# Comparing minibinder variants against an LprI-like protein

The target is a lysozyme inhibitor LprI-like N-terminal domain-containing protein from Alphaproteobacteria.

Target sequence: MLSLILALVSVQDADLPPPLERDYRPSVQCAEHLTDDRARRSCLNDLLDVAEDQLGAALDAARSEAREIDLDMPGVARAEANLQAASAAWTTYRDAECARRASLLLLGQHGEDERIDCLVVLTRARAAELAEH

Starting binder: SPTNEGLSPPQIESVQAYKKMIEEAETKAQLRALKREASIYLELNQEILEKRQVKVARAGKPAKKDLELIEVAKNLVGHYQDLVAMAEEKLAQ

This is the structural model for those sequences.
Amino acid sequence: MLSLILALVSVQDADLPPPLERDYRPSVQCAEHLTDDRARRSCLNDLLDVAEDQLGAALDAARSEAREIDLDMPGVARAEANLQAASAAWTTYRDAECARRASLLLLGQHGEDERIDCLVVLTRARAAELAEH
Amino acid sequence: SPTNEGLSPPQIESVQAYKKMIEEAETKAQLRALKREASIYLELNQEILEKRQVKVARAGKPAKKDLELIEVAKNLVGHYQDLVAMAEEKLAQ
Repeated sequence: MLSLILALVSVQDADLPPPLERDYRPSVQCAEHLTDDRARRSCLNDLLDVAEDQLGAALDAARSEAREIDLDMPGVARAEANLQAASAAWTTYRDAECARRASLLLLGQHGEDERIDCLVVLTRARAAELAEH
Repeated sequence: SPTNEGLSPPQIESVQAYKKMIEEAETKAQLRALKREASIYLELNQEILEKRQVKVARAGKPAKKDLELIEVAKNLVGHYQDLVAMAEEKLAQ
């Protein structure tokens, strides 16, 4: 009985609406600069700046919540300290992982674009994760 | 067949460098790495092509630049399809 439902799901990919602009990976969002390496790099860095602003906003909200929890449970909850520790570890992970992904490319001229694309993707994901708690 | 029309010199050089590396590869590990990279750029350019085609389809009068970018993306897709096929053929021996 339930297996018929699974078969129907696979048919819908051909008819899905086009992705929203924010759903494209950063390199695709910068595609108007497809043949202009400097403009493409600038576009990717601008997307990273926006993603980092989004993360900063999510962190500010998370920090305010953490401070309220610590006021309610002084000396016990350590919510702000744990948030700060998690954020520092995440930043180290993001930078190392994106350097790792970029280093796998045999043509080094592509590596910096891939590194920035990776930074944007991971930063957007972290901002969303923090907004959901 | 894909052409080099509209491609930047770095894009042409990258496609030619991958072709030479696949032709000269001596191990299956080299070929798998080259196939993986060619597939990354194939997928990237397929997504770019789709985005541009959607933009043009929605435009009442598409800009000339957008039509040119569609042709560039089609050429890059074709080049990277050929590179993936070359690597696959050599892997199969």

All structures and binding effects described here came from computation rather than experiment.

## 1. L34H + E47L

In the starting binder, helix 2 residue L34 rested on target L106, while E47 lay against target Y24, R25 and V28. Predicted binding was far weaker for this mutant, and no reliable complex emerged. A polar histidine may have been a poor partner for leucine, though either substitution could have been responsible.

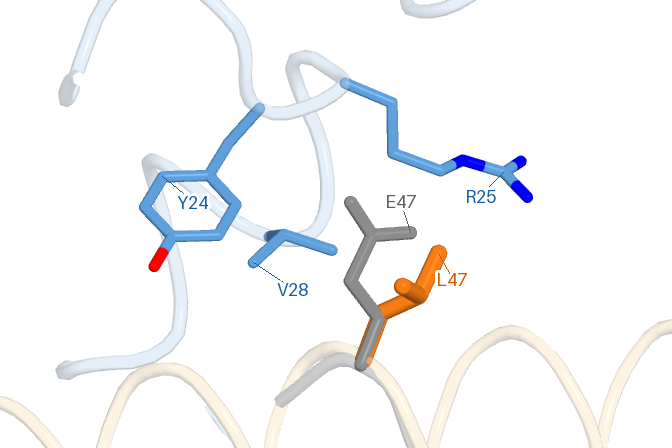
E47L overlaid on the earlier pose near target Y24, R25 and V28, with the old side chain gray, the new one orange and target residues blue. Dashes in these pictures mark polar contacts in a single prediction; the description keeps to bonds found in a majority of the models.

## 2. L44Q + V54Y

On helix 2, binder L44 contacted target S27, and V54 grazed target P18. Predicted affinity hardly moved, so the starting design remained the current lead. Q44 hydrogen-bonded to target E114, while Y54 lay along target L16, P17 and P18 and bonded to the L16 backbone. Contacts lost with target V28 and E32 may have offset these gains.

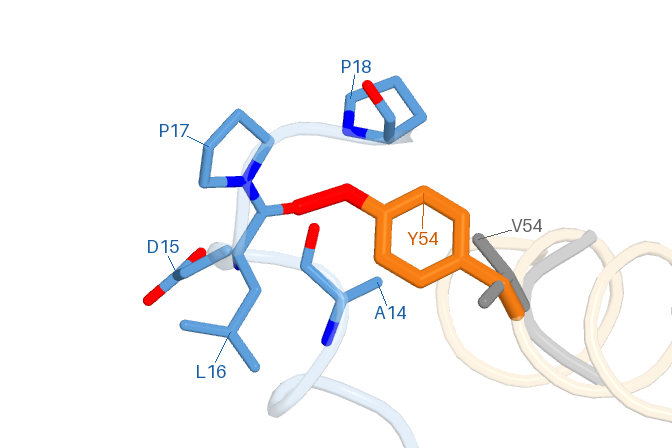
V54Y beside target L16, P17 and P18, with the old binder overlaid on the new pose.

## 3. Q11V + Y41V

Binder Q11, in helix 1, hydrogen-bonded to the target's L34 backbone and touched T35. In helix 2, Y41 both packed against and bonded to target H110. The pair of valines was computed to be strongly unfavorable, and the binding mode became uncertain. Valine's short side chain cannot form hydrogen bonds, which plausibly hurt at either site.

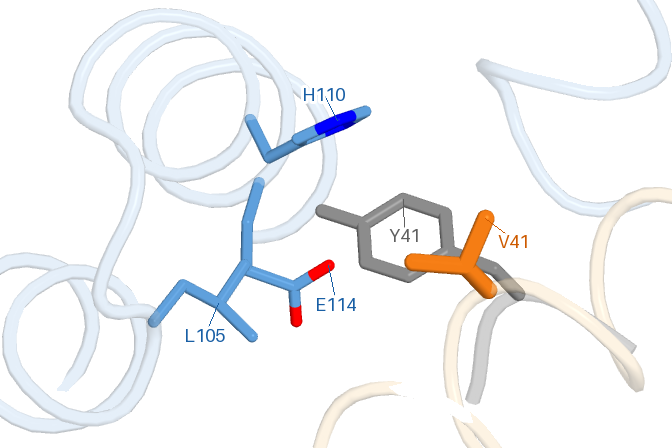
Y41V with target L105, H110 and E114.

## 4. E37M + A73I

Binder E37, in helix 2, sat against target L105 and L106 and bonded to the latter's backbone. A73, in helix 3, only brushed target L34. Predicted affinity fell sharply. With no dependable pose to inspect, crowding by methionine or isoleucine was only a possible explanation.

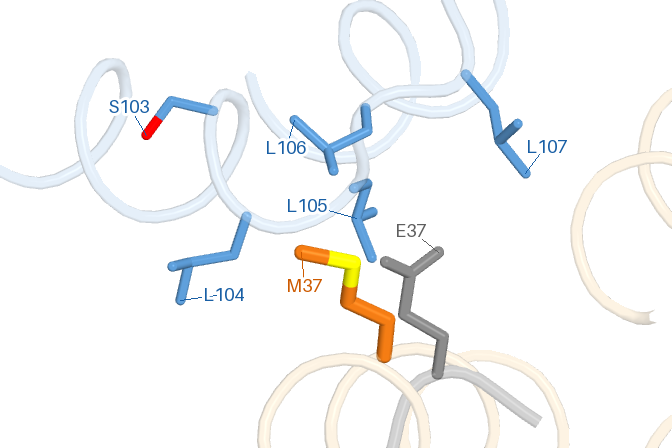
E37M beside the target stretch from S103 to L107.

## 5. Y41R + K51F

Binder Y41 engaged target H110. Farther along helix 2, K51 formed a salt bridge with target E21, lay across Y24 and V28, and bonded to the V28 backbone. Predicted binding was stronger, and this mutant became the current lead.

R41 stayed against target H110 and added a salt bridge to E114, while F51 covered target E21, Y24 and V28. Binder E47 also paired with target R25. Both the new charge pairs and a ring on a largely nonpolar patch could have helped.

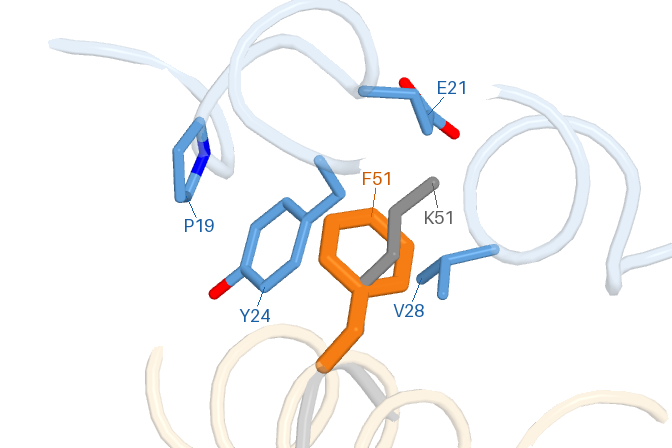
K51F near target E21, Y24 and V28, with the old binder overlaid on the new pose.

## 6. R36V + L69M

Binder R36, in helix 2, just reached target L104, and L69, in helix 3, leaned on target E32. The mutant was inferior by the score. V36 had no lasting partner, M69 only skimmed target L34 and T35, and binder Q11 slipped off T35. Looser packing along that target loop may have been the cost.

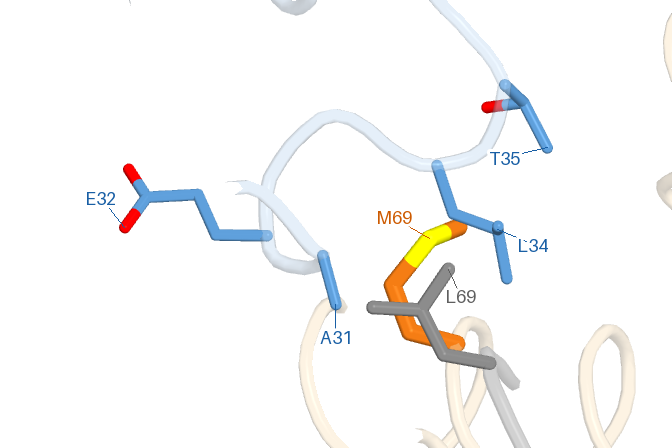
L69M with target A31, E32, L34 and T35.

## 7. S8N + P10T

Binder loop residue S8 touched target T35, while P10, early in helix 1, made only glancing contact with target D37 and Q109. Predicted affinity rose, and both substitutions were carried forward. N8 hydrogen-bonded to the target's T35 backbone and to D37. T10 also bonded to target D37 and packed against Q109. Compact hydrogen-bond donors seemed to suit this acidic spot.

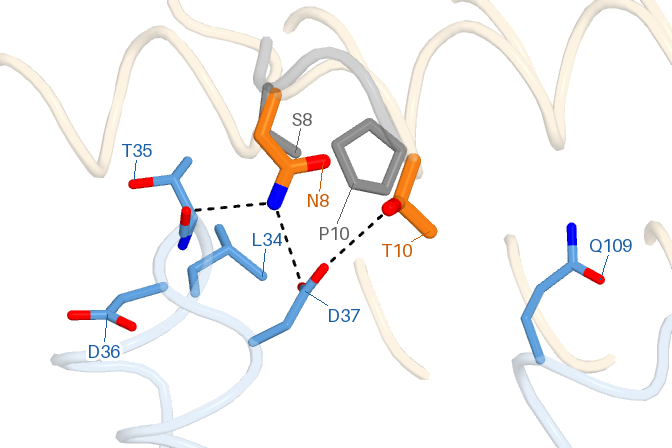
S8N + P10T facing target T35, D37 and Q109.

## 8. R58M + Y80T

Binder R58, in helix 2, rested on target P18, and Y80, in helix 3, lightly touched target H110. The change was computed to be unfavorable. Neither replacement held a steady contact, and binder T10 lost its bond to target D37, suggesting that peripheral substitutions could disturb other parts of the interface.

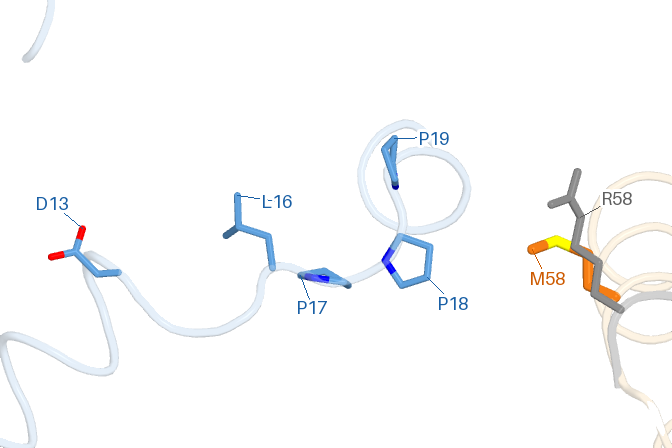
R58M near target L16, P17, P18 and P19.

## 9. K65S + A73L

Both helix 3 residues had marginal contacts, K65 with target E32 and A73 with target L34. Predicted binding was much weaker. S65 lost touch with the target, while binder L73 and L69 now pressed on target L34 and binder I48 no longer did. Extra bulk at position 73 may have displaced better packing.

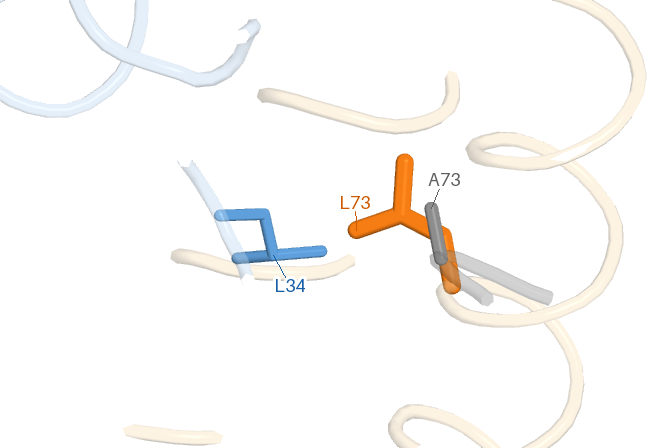
A73L next to target L34.

## 10. E47K + R58E

In the current lead, E47 only skirted target Y24, R25 and V28, while R58 met target P18. Reversing both charges left predicted affinity about the same. K47 remained peripheral and E58 had no stable contact, but binder K55 gained a salt bridge to target E21. Either the original charges mattered little or new contacts compensated.

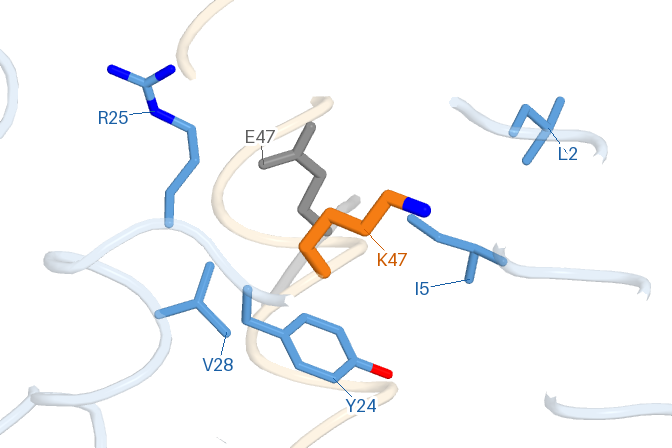
E47K with target Y24, R25 and V28.

## 11. N8R + E50M

Binder N8 bonded to the target's T35 backbone and D37, whereas E50, in helix 2, scarcely reached target Y24. This mutant was far inferior by the score. R8 still touched target T35 but lacked the hydrogen bonds, and M50 found no steady partner. Arginine was probably too long to reproduce asparagine's geometry, despite the nearby negative charge.

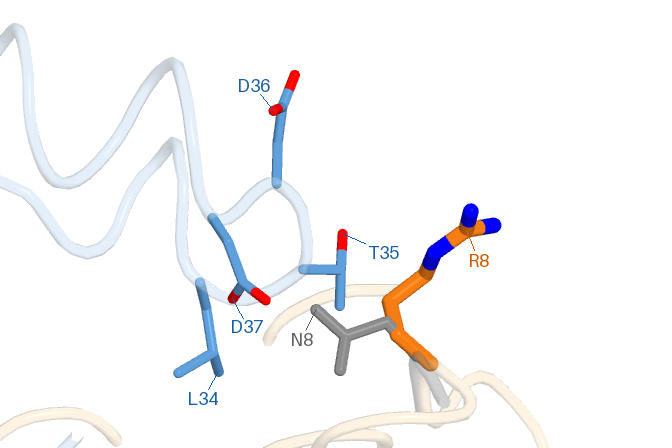
N8R beside target L34, T35, D36 and D37.

## 12. Y18T + V72M

Binder Y18, in helix 1, lay against target L107 and H110 and bonded to the histidine. V72, in helix 3, sat on target L34 and T35. Predicted affinity fell steeply. T18 hardly reached target L107, and M72 retained only target L34. Binder N8, T10 and Q11 all lost hydrogen bonds, so altered packing may have unsettled the polar contacts too.

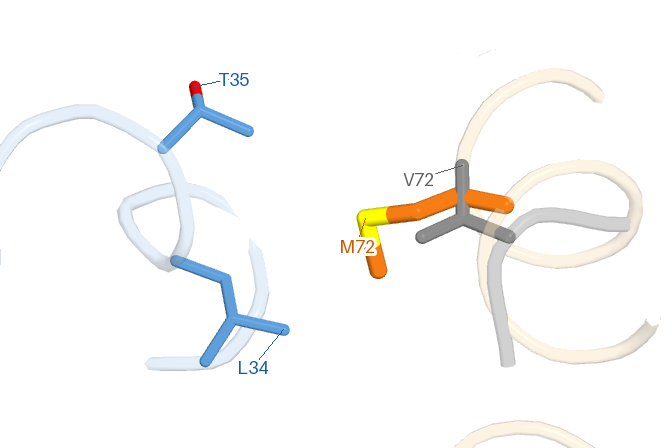
V72M with target L34 and T35.

## 13. Q11I + Y18F

Binder Q11 hydrogen-bonded to the target's L34 backbone, and Y18 to target H110. Their nonpolar replacements were computed to be highly unfavorable. I11 touched target T35 and F18 kept target L107, but those bonds vanished, as did the links from binder N8 and T10 to target D37. Packing alone apparently could not replace the polar groups.

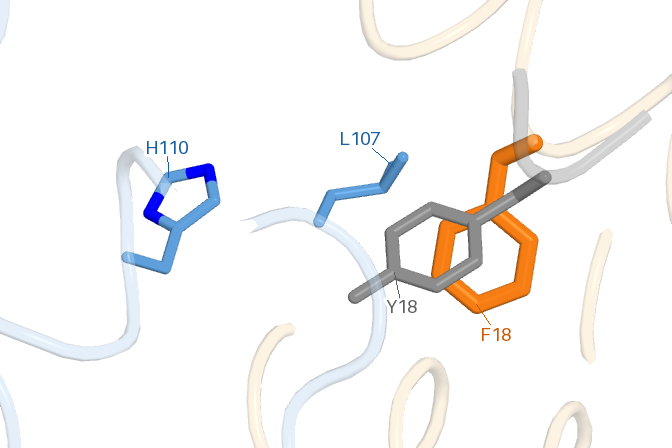
Y18F near target L107 and H110.

## 14. N8T + L44Y

Binder N8 bonded to target T35 and D37, while L44 nestled against target R25 and S27. The mutant's predicted binding was far weaker. Y44 kept the same partners, but T8 merely touched target T35, and binder T10 lost its bond to target D37. That pointed toward position 8, although tyrosine's bulk could also have contributed.

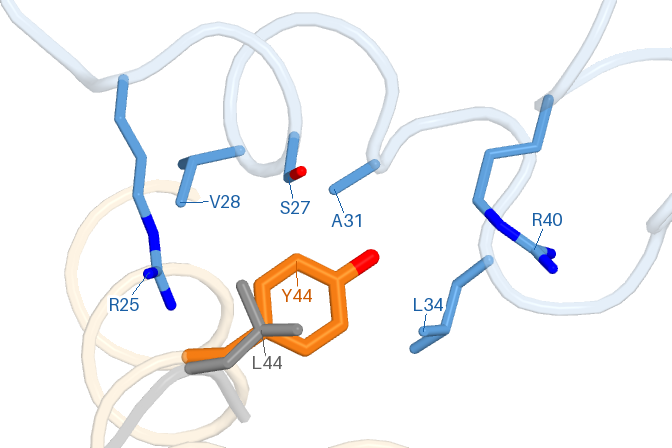
L44Y among target R25, S27, V28 and A31.

## 15. S14Q + F51M

Binder S14, in helix 1, hydrogen-bonded to target Q109, and F51 covered target E21, Y24 and V28. By the score, the result was greatly inferior. Q14 bonded to target H110 instead, M51 lost target E21, and binder N8 and T10 no longer bonded to target D37. The longer glutamine may have shifted helix 1, and methionine offered less flat surface than the ring.

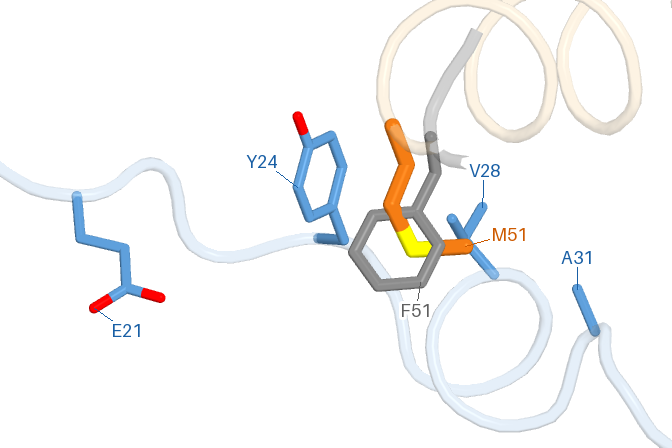
F51M with target E21, Y24, V28 and A31.

## 16. I48Y + F51R

Binder I48, in helix 2, fitted among target V28, A31 and L34, next to where F51 met target E21, Y24 and V28. Predicted affinity fell a long way, and the binder could not be placed with confidence. Larger or more polar side chains probably suited this mostly hydrophobic surface poorly.

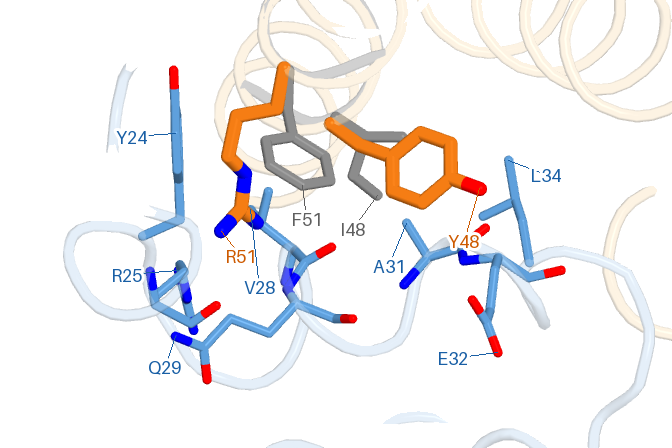
I48Y + F51R overlaid on the earlier pose near target Y24, V28, A31 and L34.

## 17. T10K + R58I

Binder T10 bonded to target D37 and touched Q109, while R58 contacted target P18. Predicted binding was weaker. K10 only brushed threonine's former partners, and I58 moved to target P19. Lysine formed no salt bridge with target D37, again suggesting that fit mattered more there than opposite charge.

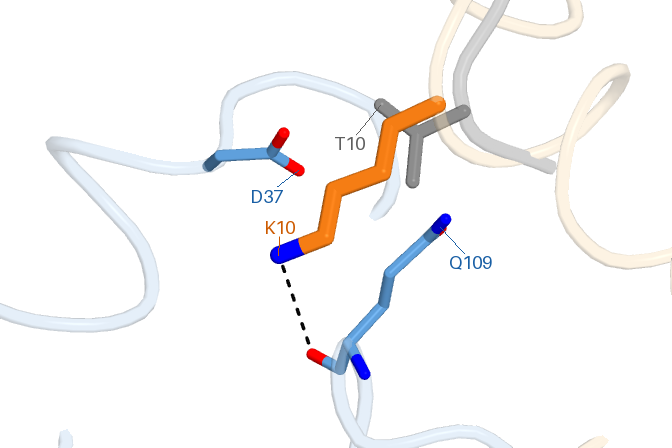
T10K facing target D37 and Q109.

## 18. L34V + E37A

Binder L34 rested on target L106, and binder E37 lay against target L105 and L106, bonding to the L106 backbone. Predicted affinity rose substantially, making this mutant the current lead.

The smaller V34 and A37 kept the same packing partners despite losing that bond. Binder Y18 gained a bond to the target's L105 backbone, and binder S14 switched from target Q109 to H110. Trimming bulk and removing a charge beside the leucines may have let the helices settle more snugly, though neither substitution was tested alone.

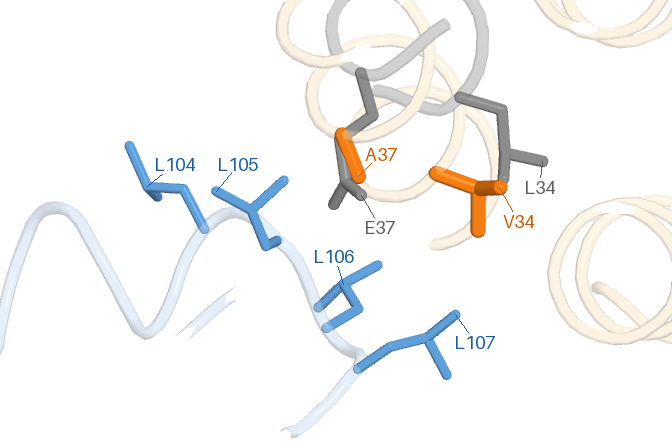
L34V + E37A against target L104, L105, L106 and L107.

## 19. F51Y + L69M

Binder F51 covered target E21, Y24 and V28, and L69 touched target E32. The mutant was about level by the score and was not kept. Y51 retained target Y24 and V28, reached L20 and hydrogen-bonded to E32, while M69 moved onto target L34 and T35. The preserved ring likely did the same job, with the other contacts amounting to an even trade.

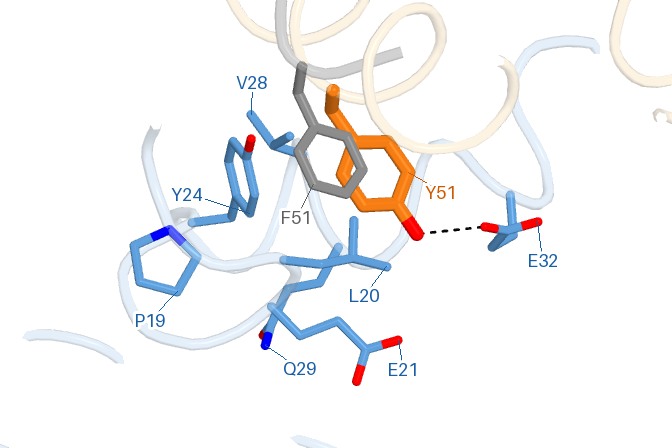
F51Y with target L20, E21, Y24, V28 and E32.

## What the predictions favor

The best design was mutant 18, which carried S8N + P10T + L34V + E37A + Y41R + K51F. It had a confidently modelled interface and far stronger predicted binding than the start.

Final binder: SPTNEGLNPTQIESVQAYKKMIEEAETKAQLRAVKRAASIRLELNQEILEFRQVKVARAGKPAKKDLELIEVAKNLVGHYQDLVAMAEEKLAQ

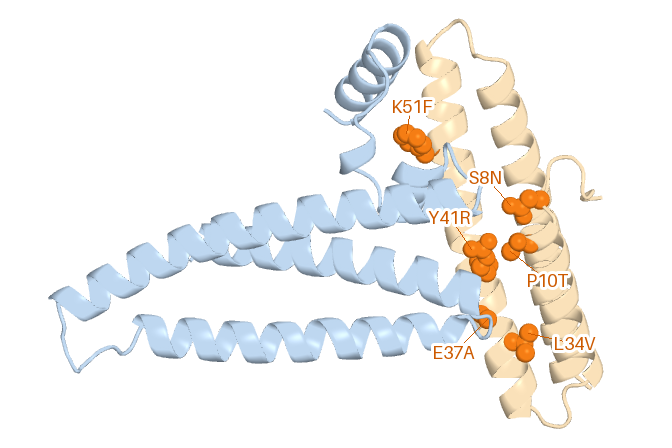
The final complex, with the target pale blue, the binder pale orange and side chains that differ from the start as orange spheres.

Because substitutions came in pairs, preferences at single positions are inferences. Against target L105 to L107, the predictions favor small nonpolar residues at binder positions 34 and 37, supported by binder A17, Y18 and M21. The target patch of Y24, V28, A31 and L34 suits binder I48, an aromatic ring at 51, and compact helix 3 packing from V72 and L76.

Polar contacts appear to need precise reach. The favored set places binder N8 and T10 at target T35 and D37, binder Q11 at the target's L34 backbone, and binder S14, Y18 and R41 around target H110.

The predictions argue against long basic side chains at binder positions 8 and 10, added bulk at 48 or 73, and loss of the polar groups at 11, 18 or 41. Extra contacts at the rim did not by themselves raise predicted affinity.